# Reading a nanobody interface, swap by swap

The target was a MobA-like NTP transferase domain-containing protein from Selenomonas, possibly just one domain of it. The site was a largely nonpolar surface made of helical residues and nearby loops, and the binder was a nanobody of 116 residues. Every structure and binding effect here came from computation, with nothing measured.

Target sequence: MTEDEFSALLLHSSERPEAREALAPYRVRNAILLAAGTGSRLAPLTDKTPKGLLRVRGERLVERQIRQLQAAGIDEIVLVVGHLKEQFAYLADEMGVHIVENPDYRVCNNTSSLYRVLDFLDNSYICSADNYFTENVFTPYVYRSYYAAVYSDVPTREYYLTTNGDGRITEVNIGGAHGWYMLGQVYWSRSFSSKFRALLREEYAEESVRQMLWEQFYMRHIEELALYQKSFSADVIHEFDTLADILAFDANFGA

Starting nanobody: QVQLQESGGGLVQPGGSLRLSCAASGDISGSMAIGWYRQSPGKQRELVATIETDGDLAHVYSVKGRFTISRENAKNAWYLQMNSLKPEDTGVYYCHAFLSVDSNSWGQGTQVTVSS

Predicted starting complex, target first:
């Protein structure tokens, strides 16, 4: 199916069962929320409260993401926990999420979190629990695998994207200015998910792989793993790594 | 509870400079962040500059390269040096200390007006 055919079917999906049937291969099945990290740059705040449960603009970060996913009709939500894992337990009963523990969170990077949930990967959103979306970026049907991107006019040390004419990411470079960089949610189609699962299972015994961000693992296999750039306004996607990031976004944080 | 007091605001021409000072009445050495916010007419209060526990200069957006935050531990004070001032820098400037989630201190605010 072409992207134009997908877009045309999508316009009629609420009213036409045959359009929904044709769109079925593009239906988002679930979301994986990565919440295992220590958030060490937010210490001592994160010594007592995991980053995903910090209240920003009146909402716990992970609760806002869960509500946005559910509003998009995505009900299978898998939360990967590690640091202060007991504090997330209420989400299973109160919001219906599946909690999966990553016991290696202190000594491995987030490839270890994805390793624990490989069998859930199938038309999946992947999100970090430290992201805040000012509008709902999740959709019930997605045409192809993508990484959300925002534009920067100033120098940053983010992961900058080079794309081909079809929008496929062909190169990723750390650092740049005046370019699109990785920030926000990711979508993995069934095809991408199957390839990623096979590659990670094969290579996970390597210590260096367990020390990678999944983005670094993807970059190692960029010829086999296709992600497309999906552009967003910088006002839509916020990431909180430091207290200054939070204070710049929410002047009333902690009040 | 720590009390904060700003000084150094005023009227200045475009291109001019001002230095804001924040004096704290108590020990702020354990603060996770100290900083400056501003509230422009008709807008919400926004972060201008901050110093975090490790001493790193924090997120400073439209003022980068023009404003500099600094700290003087011996005087229990911190400062905002504002150079190359523009009319859009007009507003009320507040100092702030983030000691913990339960313990935040704000100053009363000082007016900065940049007018040709």
């Amino acid at each position: 199916m072409t992207e134009d055919e997908f877009s045309a079917l999508l316009l009629h999906s609420s009213e036409r069962p045959e359009a929904r049937e044709a769109l079925a291969p593009y239906r988002v099945r679930n979301a994986i929320l990565l919440a295992a990290g220590t958030g060490s740059r937010l210490a001592p705040l994160t010594d007592k409260t995991p980053k995903g449960l910090l209240r920003v603009r009146g909402e716990r970060l992970v609760e806002r993401q869960i509500r946005q996913l559910q509003a998009a009709g995505i009900d299978e939500i898998v939360l990967v926990v590690g640091h202060l894992k007991e504090q997330f337990a209420y989400l299973a009963d109160e919001m219906g999420v599946h909690i999966v523990e990553n016991p290696d969170y202190r000594v491995c990077n987030n490839t270890s979190s994805l390793y624990r949930v490989l069998d859930f990967l199938d038309n999946s959103y992947i999100c970090s629990a430290d992201n805040y979306f000012t509008e709902n970026v999740f959709t019930p049907y997605v045409y192809r695998s993508y990484y959300a991107a925002v534009y920067s006019d100033v120098p940053t040390r983010e992961y900058y994207l080079t794309t081909n004419g079809d929008g496929r990411i062909t190169e990723v470079n750390i650092g740049g200015a005046h370019g699109w960089y990785m920030l926000g949610q990711v979508y993995w189609s069934r095809s991408f998910s199957s390839k990623f699962r096979a590659l990670l299972r094969e290579e996970y015994a390597e210590e260096s792989v367990r020390q990678m961000l999944w983005e670094q693992f993807y970059m190692r296999h960029i010829e086999e793993l296709a992600l497309y750039q999906k552009s967003f306004s910088a006002d839509v996607i916020h990431e909180f790594d430091t207290l200054a990031d939070i204070l710049a976004f929410d002047a009333n944080f902690g009040a | 509870q720590v009390q904060l007091q700003e000084s150094g605001g005023g009227l200045v021409q475009p291109g001019g400079s001002l230095r804001l000072s924040c004096a704290a009445s108590g020990d702020i050495s354990g603060s996770m962040a100290i900083g400056w916010y501003r509230q422009s007419p008709g807008k919400q209060r926004e972060l201008v500059a901050t110093i975090e526990t490790d001493g790193d200069l924090a997120h400073v957006y439209s003022v980068k390269g023009r404003f500099t935050i600094s700290r003087e531990n011996a005087k229990n004070a911190w400062y905002l040096q504002m150079n190359s001032l523009k009319p859009e820098d007009t507003g009320v400037y507040y100092c702030h200390a983030f000691l913990s989630v339960d313990s935040n201190s704000w100053g009363q605010g000082t007016q900065v007006t940049v007018s040709s």

Numbering runs sequentially along each chain, without an antibody scheme. On the target, P44, L45, L243, A244, L247 and A248 lay in helices, and A251, F253 and G254 in a loop. A script chose the swaps, always working from the best design so far.

## CDR2 and the target's A244

From what the model said, A58I+H59V likely diminished binding. Both CDR2 residues had only grazed the target's A244. I58 now rested against it, but V59 lost touch, and the binder's F98 let go of the target's L247, perhaps outweighing the gain.

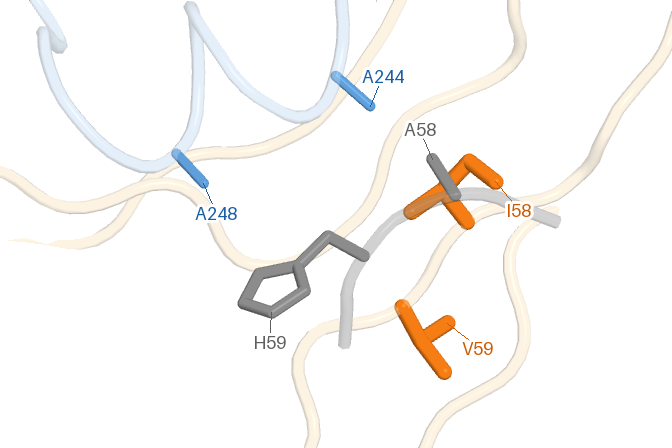
A58I+H59V near the target's A244 and A248, with old side chains in gray, new ones in orange and target residues in blue. Each close-up shows one of several predicted models, with close polar atoms joined by dashes; a bond that most other predictions lack is treated as absent in the text.

Swapping in T50S, also in CDR2, was predicted to leave a far weaker binder. Threonine had lain against the target's A244, and with serine the model could not place the nanobody reliably. Serine keeps the hydroxyl but lacks the methyl, which suggested that this bit of nonpolar surface mattered opposite an alanine.

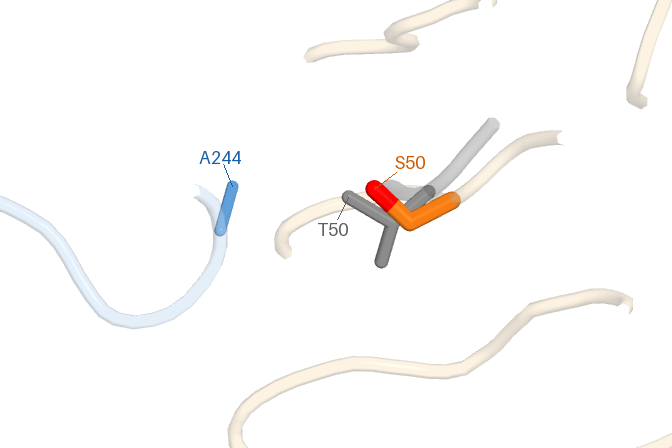
T50S beside the target's A244.

## CDR1, CDR3 and the nonpolar patch

Benchmarked against the best design so far, still the starting one, M32F ranked far lower for predicted binding. The CDR1 methionine had reached the target's P44, L45 and L243, whereas phenylalanine gave no dependable complex. A rigid ring may have fitted poorly where an aliphatic chain could settle.

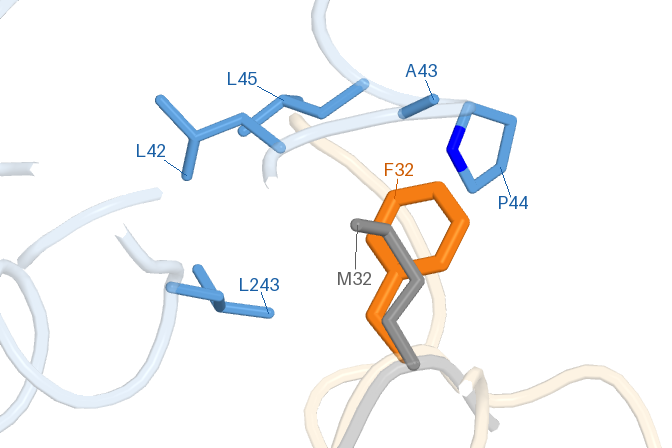
M32F with the target's P44, L45 and L243.

Under F98H+N104D, both in CDR3, computed affinity fell sharply. F98 had nestled among the target's L45, L243, L247 and F253, while N104 skimmed F253 and G254. The new binding geometry was uncertain. Bringing a polar ring and a charge to such greasy surroundings was plausibly costly, though the two effects could not be separated.

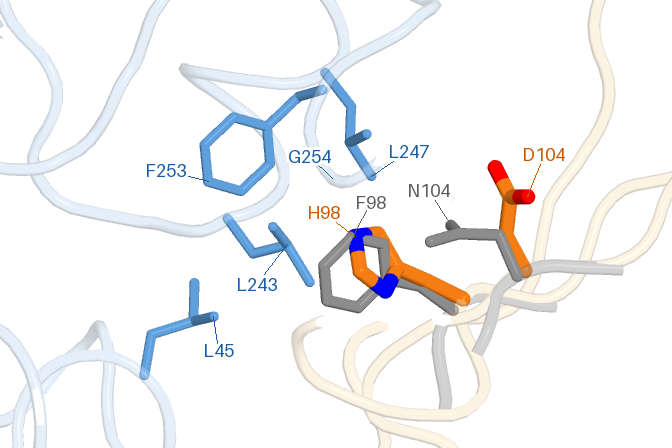
F98H+N104D with the target's L45, L243, L247, F253 and G254.

The T50F+V101I variant was expected to bind less tightly than the best design so far. F50 added the target's L247 to the A244 contact, and I101, in CDR3, stayed on L45 as valine had. However, the binder's E52 lost its hydrogen bond to the A244 backbone, and F98 lost L247. The new ring may have displaced its neighbors.

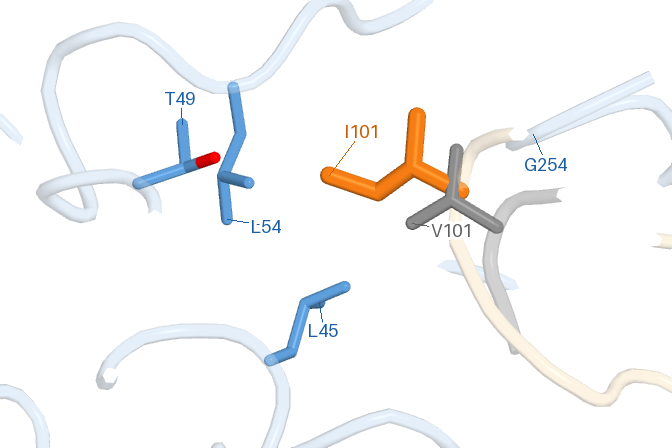
V101I with the target's L45, T49, L54 and G254.

The M32A+N104F variant, set against the best design so far, was a much weaker binder in the model. No trustworthy arrangement emerged. Alanine was probably too short to cover the target's P44, L45 and L243 as methionine had, but the bulky ring at 104 could also have been responsible.

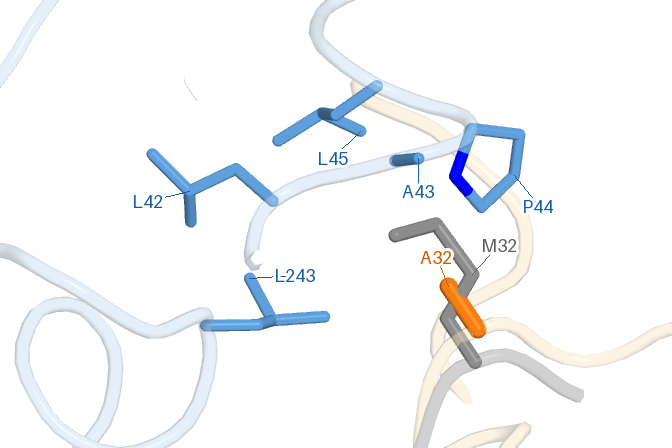
M32A with the target's P44, L45 and L243.

According to the model, M32L+N104V likely enhanced binding greatly, and it became the best design so far. L32 kept the target's P44 and L45 while giving up L243, and V104 settled against G254, which asparagine had only brushed. Elsewhere, the binder's A33 picked up L243, H96 met L247, and framework Y37 formed a hydrogen bond to the L247 backbone. The two aliphatic side chains seemed to seat the whole nanobody better, though neither could be credited alone.

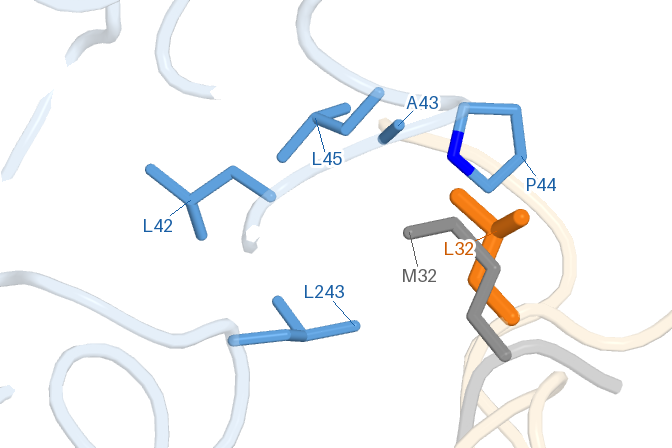
M32L with the target's P44, L45 and L243.

Swapping in A33S+T53S left a weaker binder, by prediction. S33, in CDR1, still touched the target's L243, and position 53, in CDR2, made no lasting contact either way. The binder's E52 gained packing on A244 as T50 lost it. A hydroxyl against leucine may have been unwelcome.

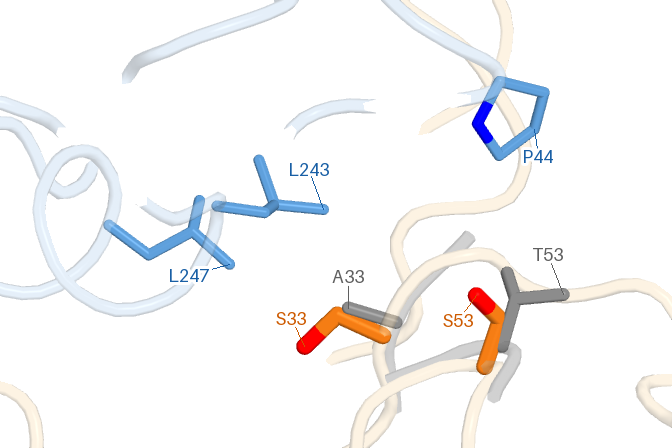
A33S+T53S near the target's P44, L243 and L247.

Compared with the best design so far, L32I+F98Y ranked far lower for modelled binding. I32 traded the target's L45 for L243, and Y98 added L45 to phenylalanine's contacts. Other contacts appeared too, but the binder's A33 left L243 and V104 left G254. Isoleucine's early branch or tyrosine's hydroxyl may have disturbed the fit, although the contacts hardly explained so large a drop.

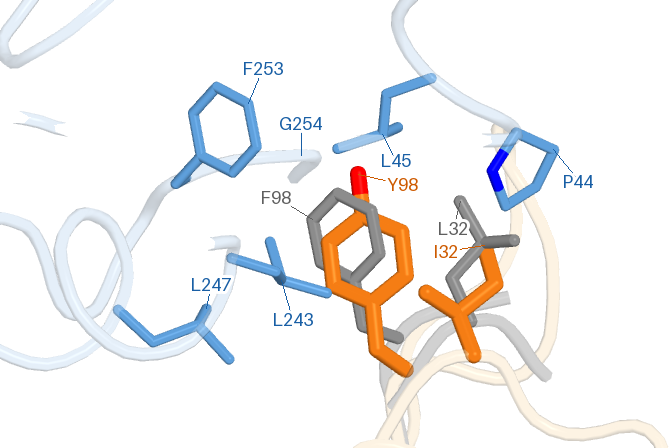
L32I+F98Y with the target's P44, L45, L243, L247 and F253.

With L32Y+A58S, predicted affinity went down. Y32 held the target's P44 but lost L45, and S58 merely grazed A244, as alanine had. The binder's W106 reached A251, while A33 lost L243 and F98 lost L247. Again, a ring at 32 appeared to suit this patch poorly.

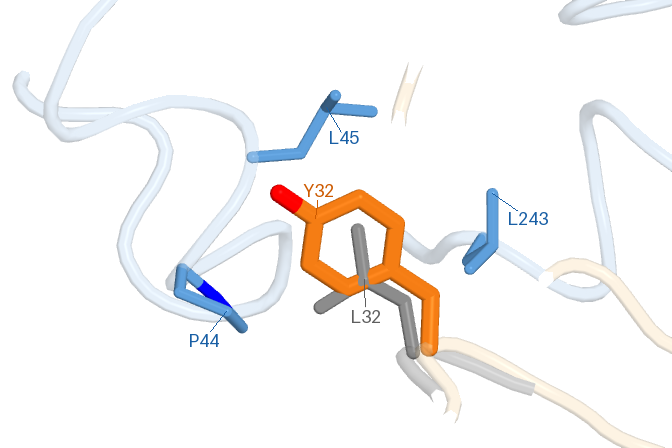
L32Y with the target's P44, L45 and L243.

## CDR3 and the loop around the target's G254

The F98W+V101I variant was expected to bind far less tightly than the best design so far. F98 had lain against the target's L243, L247, F253 and G254, with V101 at the fringe, and now the model found no convincing placement. Tryptophan may have been too large for that space.

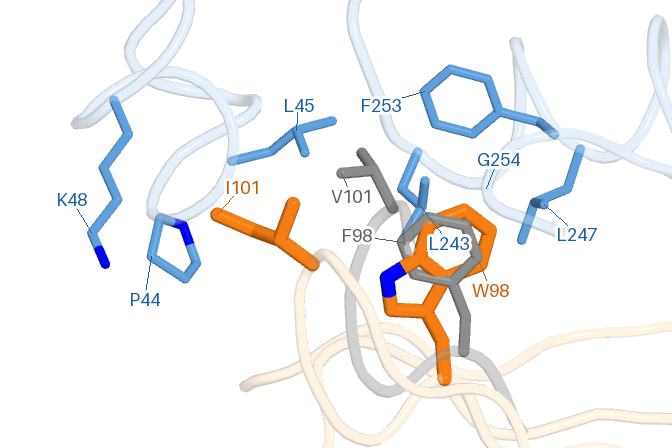
F98W+V101I with the target's L45, L243, L247, F253 and G254.

The V101P+D102H variant, set against the best design so far, was a roughly equivalent binder in the model and was not kept. P101 firmed up valine's faint contact with the target's L45, while H102 lost aspartate's slight touch on G254. In CDR2, E52 and H59 gained contacts and T50 lost its hold on A244, so gains and losses may have cancelled.

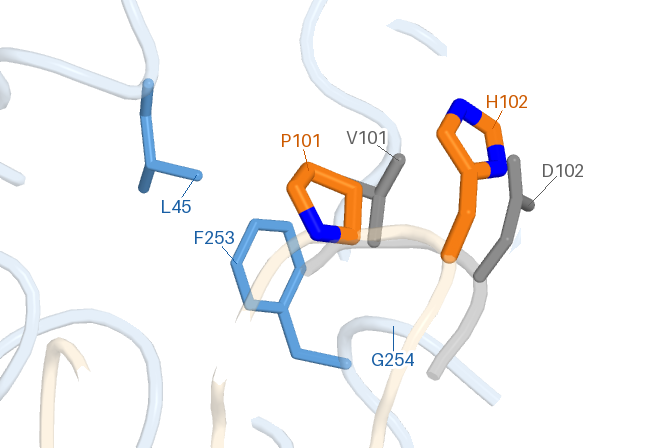
V101P+D102H with the target's L45, F253 and G254.

From what the model said, V101I alone likely enhanced binding, and it was carried forward. With one more carbon, isoleucine pressed on the target's L45 and F253, which valine had scarcely reached. The binder's E52 also gained a hydrogen bond to the L243 backbone. This pointed to the partner swaps, T50F and F98W, as the likelier problems in the earlier pairs.

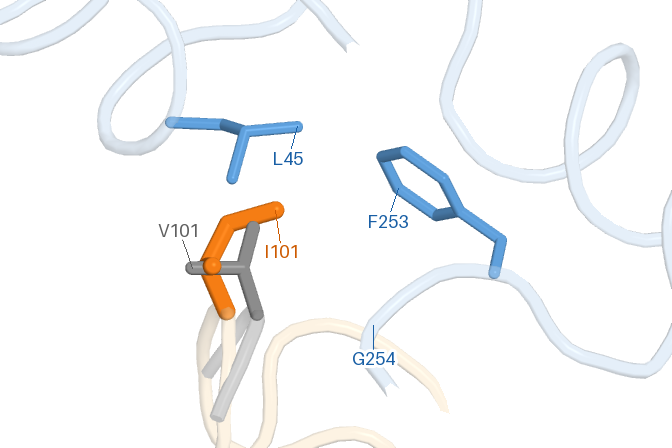
V101I with the target's L45, F253 and G254.

## The center and its rim

Swapping in L32W+F98I was predicted to leave a far weaker binder. L32 and F98 had both been covering the target's L45 and L243, and their replacements gave no reliable complex. Added bulk at 32, the missing ring at 98, or both could have spoiled the fit.

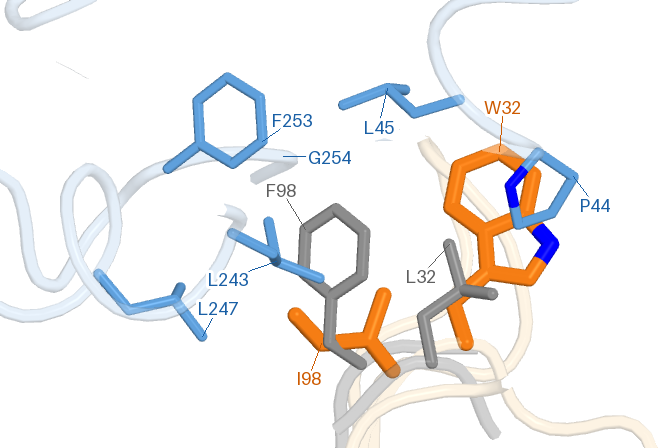
L32W+F98I with the target's P44, L45, L243, L247 and F253.

Benchmarked against the best design so far, E52V ranked about equally for computed binding and was set aside. This CDR2 glutamate had hydrogen-bonded to the backbone of the target's L243 and A244. Valine packed against both instead, while the binder's A33 lost L243. Nonpolar contact apparently could stand in for those bonds.

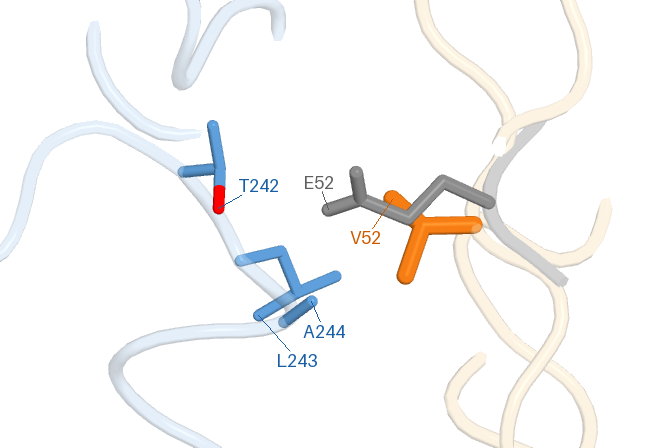
E52V with the target's T242, L243 and A244.

Under A33I+L99F, modelled affinity held roughly steady, so the best design so far stayed. I33 extended alanine's contact with the target's L243 to A244 and L247, while position 99, in CDR3, remained out of steady contact. The binder's E52 lost its hydrogen bonds and packing, perhaps offsetting the gain.

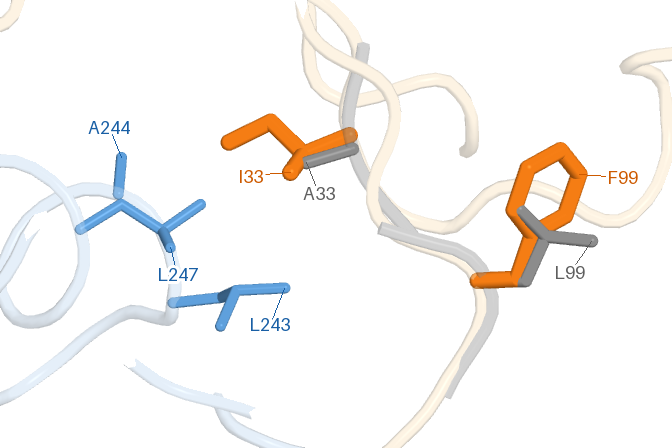
A33I+L99F near the target's L243, A244 and L247.

The S31A+D102G variant was expected to bind more tightly than the best design so far, and it was kept. Position 31, in CDR1, made no stable contact before or after. G102 retained the backbone-to-backbone hydrogen bond that D102 had by then formed with the target's G254. The contacts did not explain the gain, though glycine may have eased the loop's geometry.

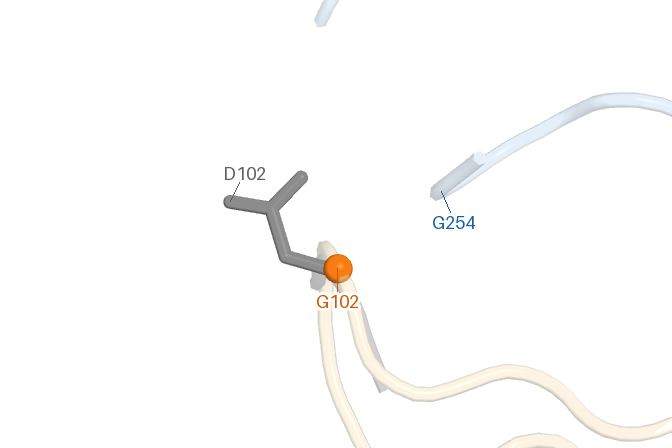
D102G beside the target's G254.

## What this target wants

The best design overall carried S31A+M32L+V101I+D102G+N104V. Its predicted binding was far better than the start's, and its interface was modelled with confidence.

Final nanobody: QVQLQESGGGLVQPGGSLRLSCAASGDISGALAIGWYRQSPGKQRELVATIETDGDLAHVYSVKGRFTISRENAKNAWYLQMNSLKPEDTGVYYCHAFLSIGSVSWGQGTQVTVSS

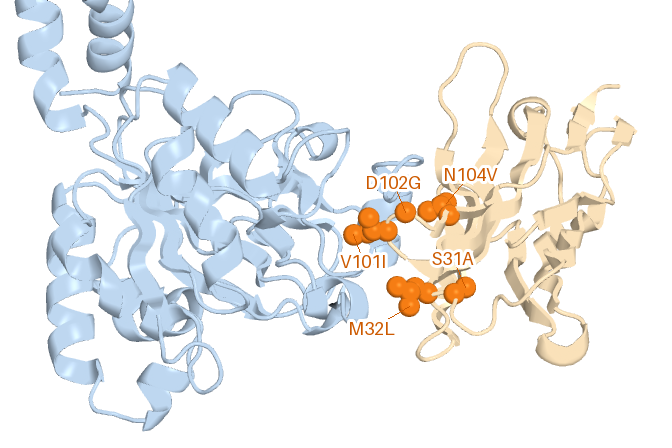
The final complex, with the target in pale blue, the binder in pale orange and side chains that differ from the start as orange spheres.

The predictions favored close-fitting nonpolar side chains over the target's P44, L45, L243 and F253: leucine at binder position 32, phenylalanine at 98 and isoleucine at 101. Along the target's G254, they favored glycine at 102 and valine at 104, each tested only alongside another swap.

Opposite the target's A244, they favored threonine at binder position 50, while 52 accepted glutamate or valine. The binder's Y37, L47, Y61 and H96 covered the target's L247, A248 and A251, but were never varied.

The predictions argued against aromatic rings at 32, serine at 50 and replacing F98, although every swap at 98 had a partner. Extra contacts alone did not ensure better predicted binding, particularly when neighboring residues lost theirs.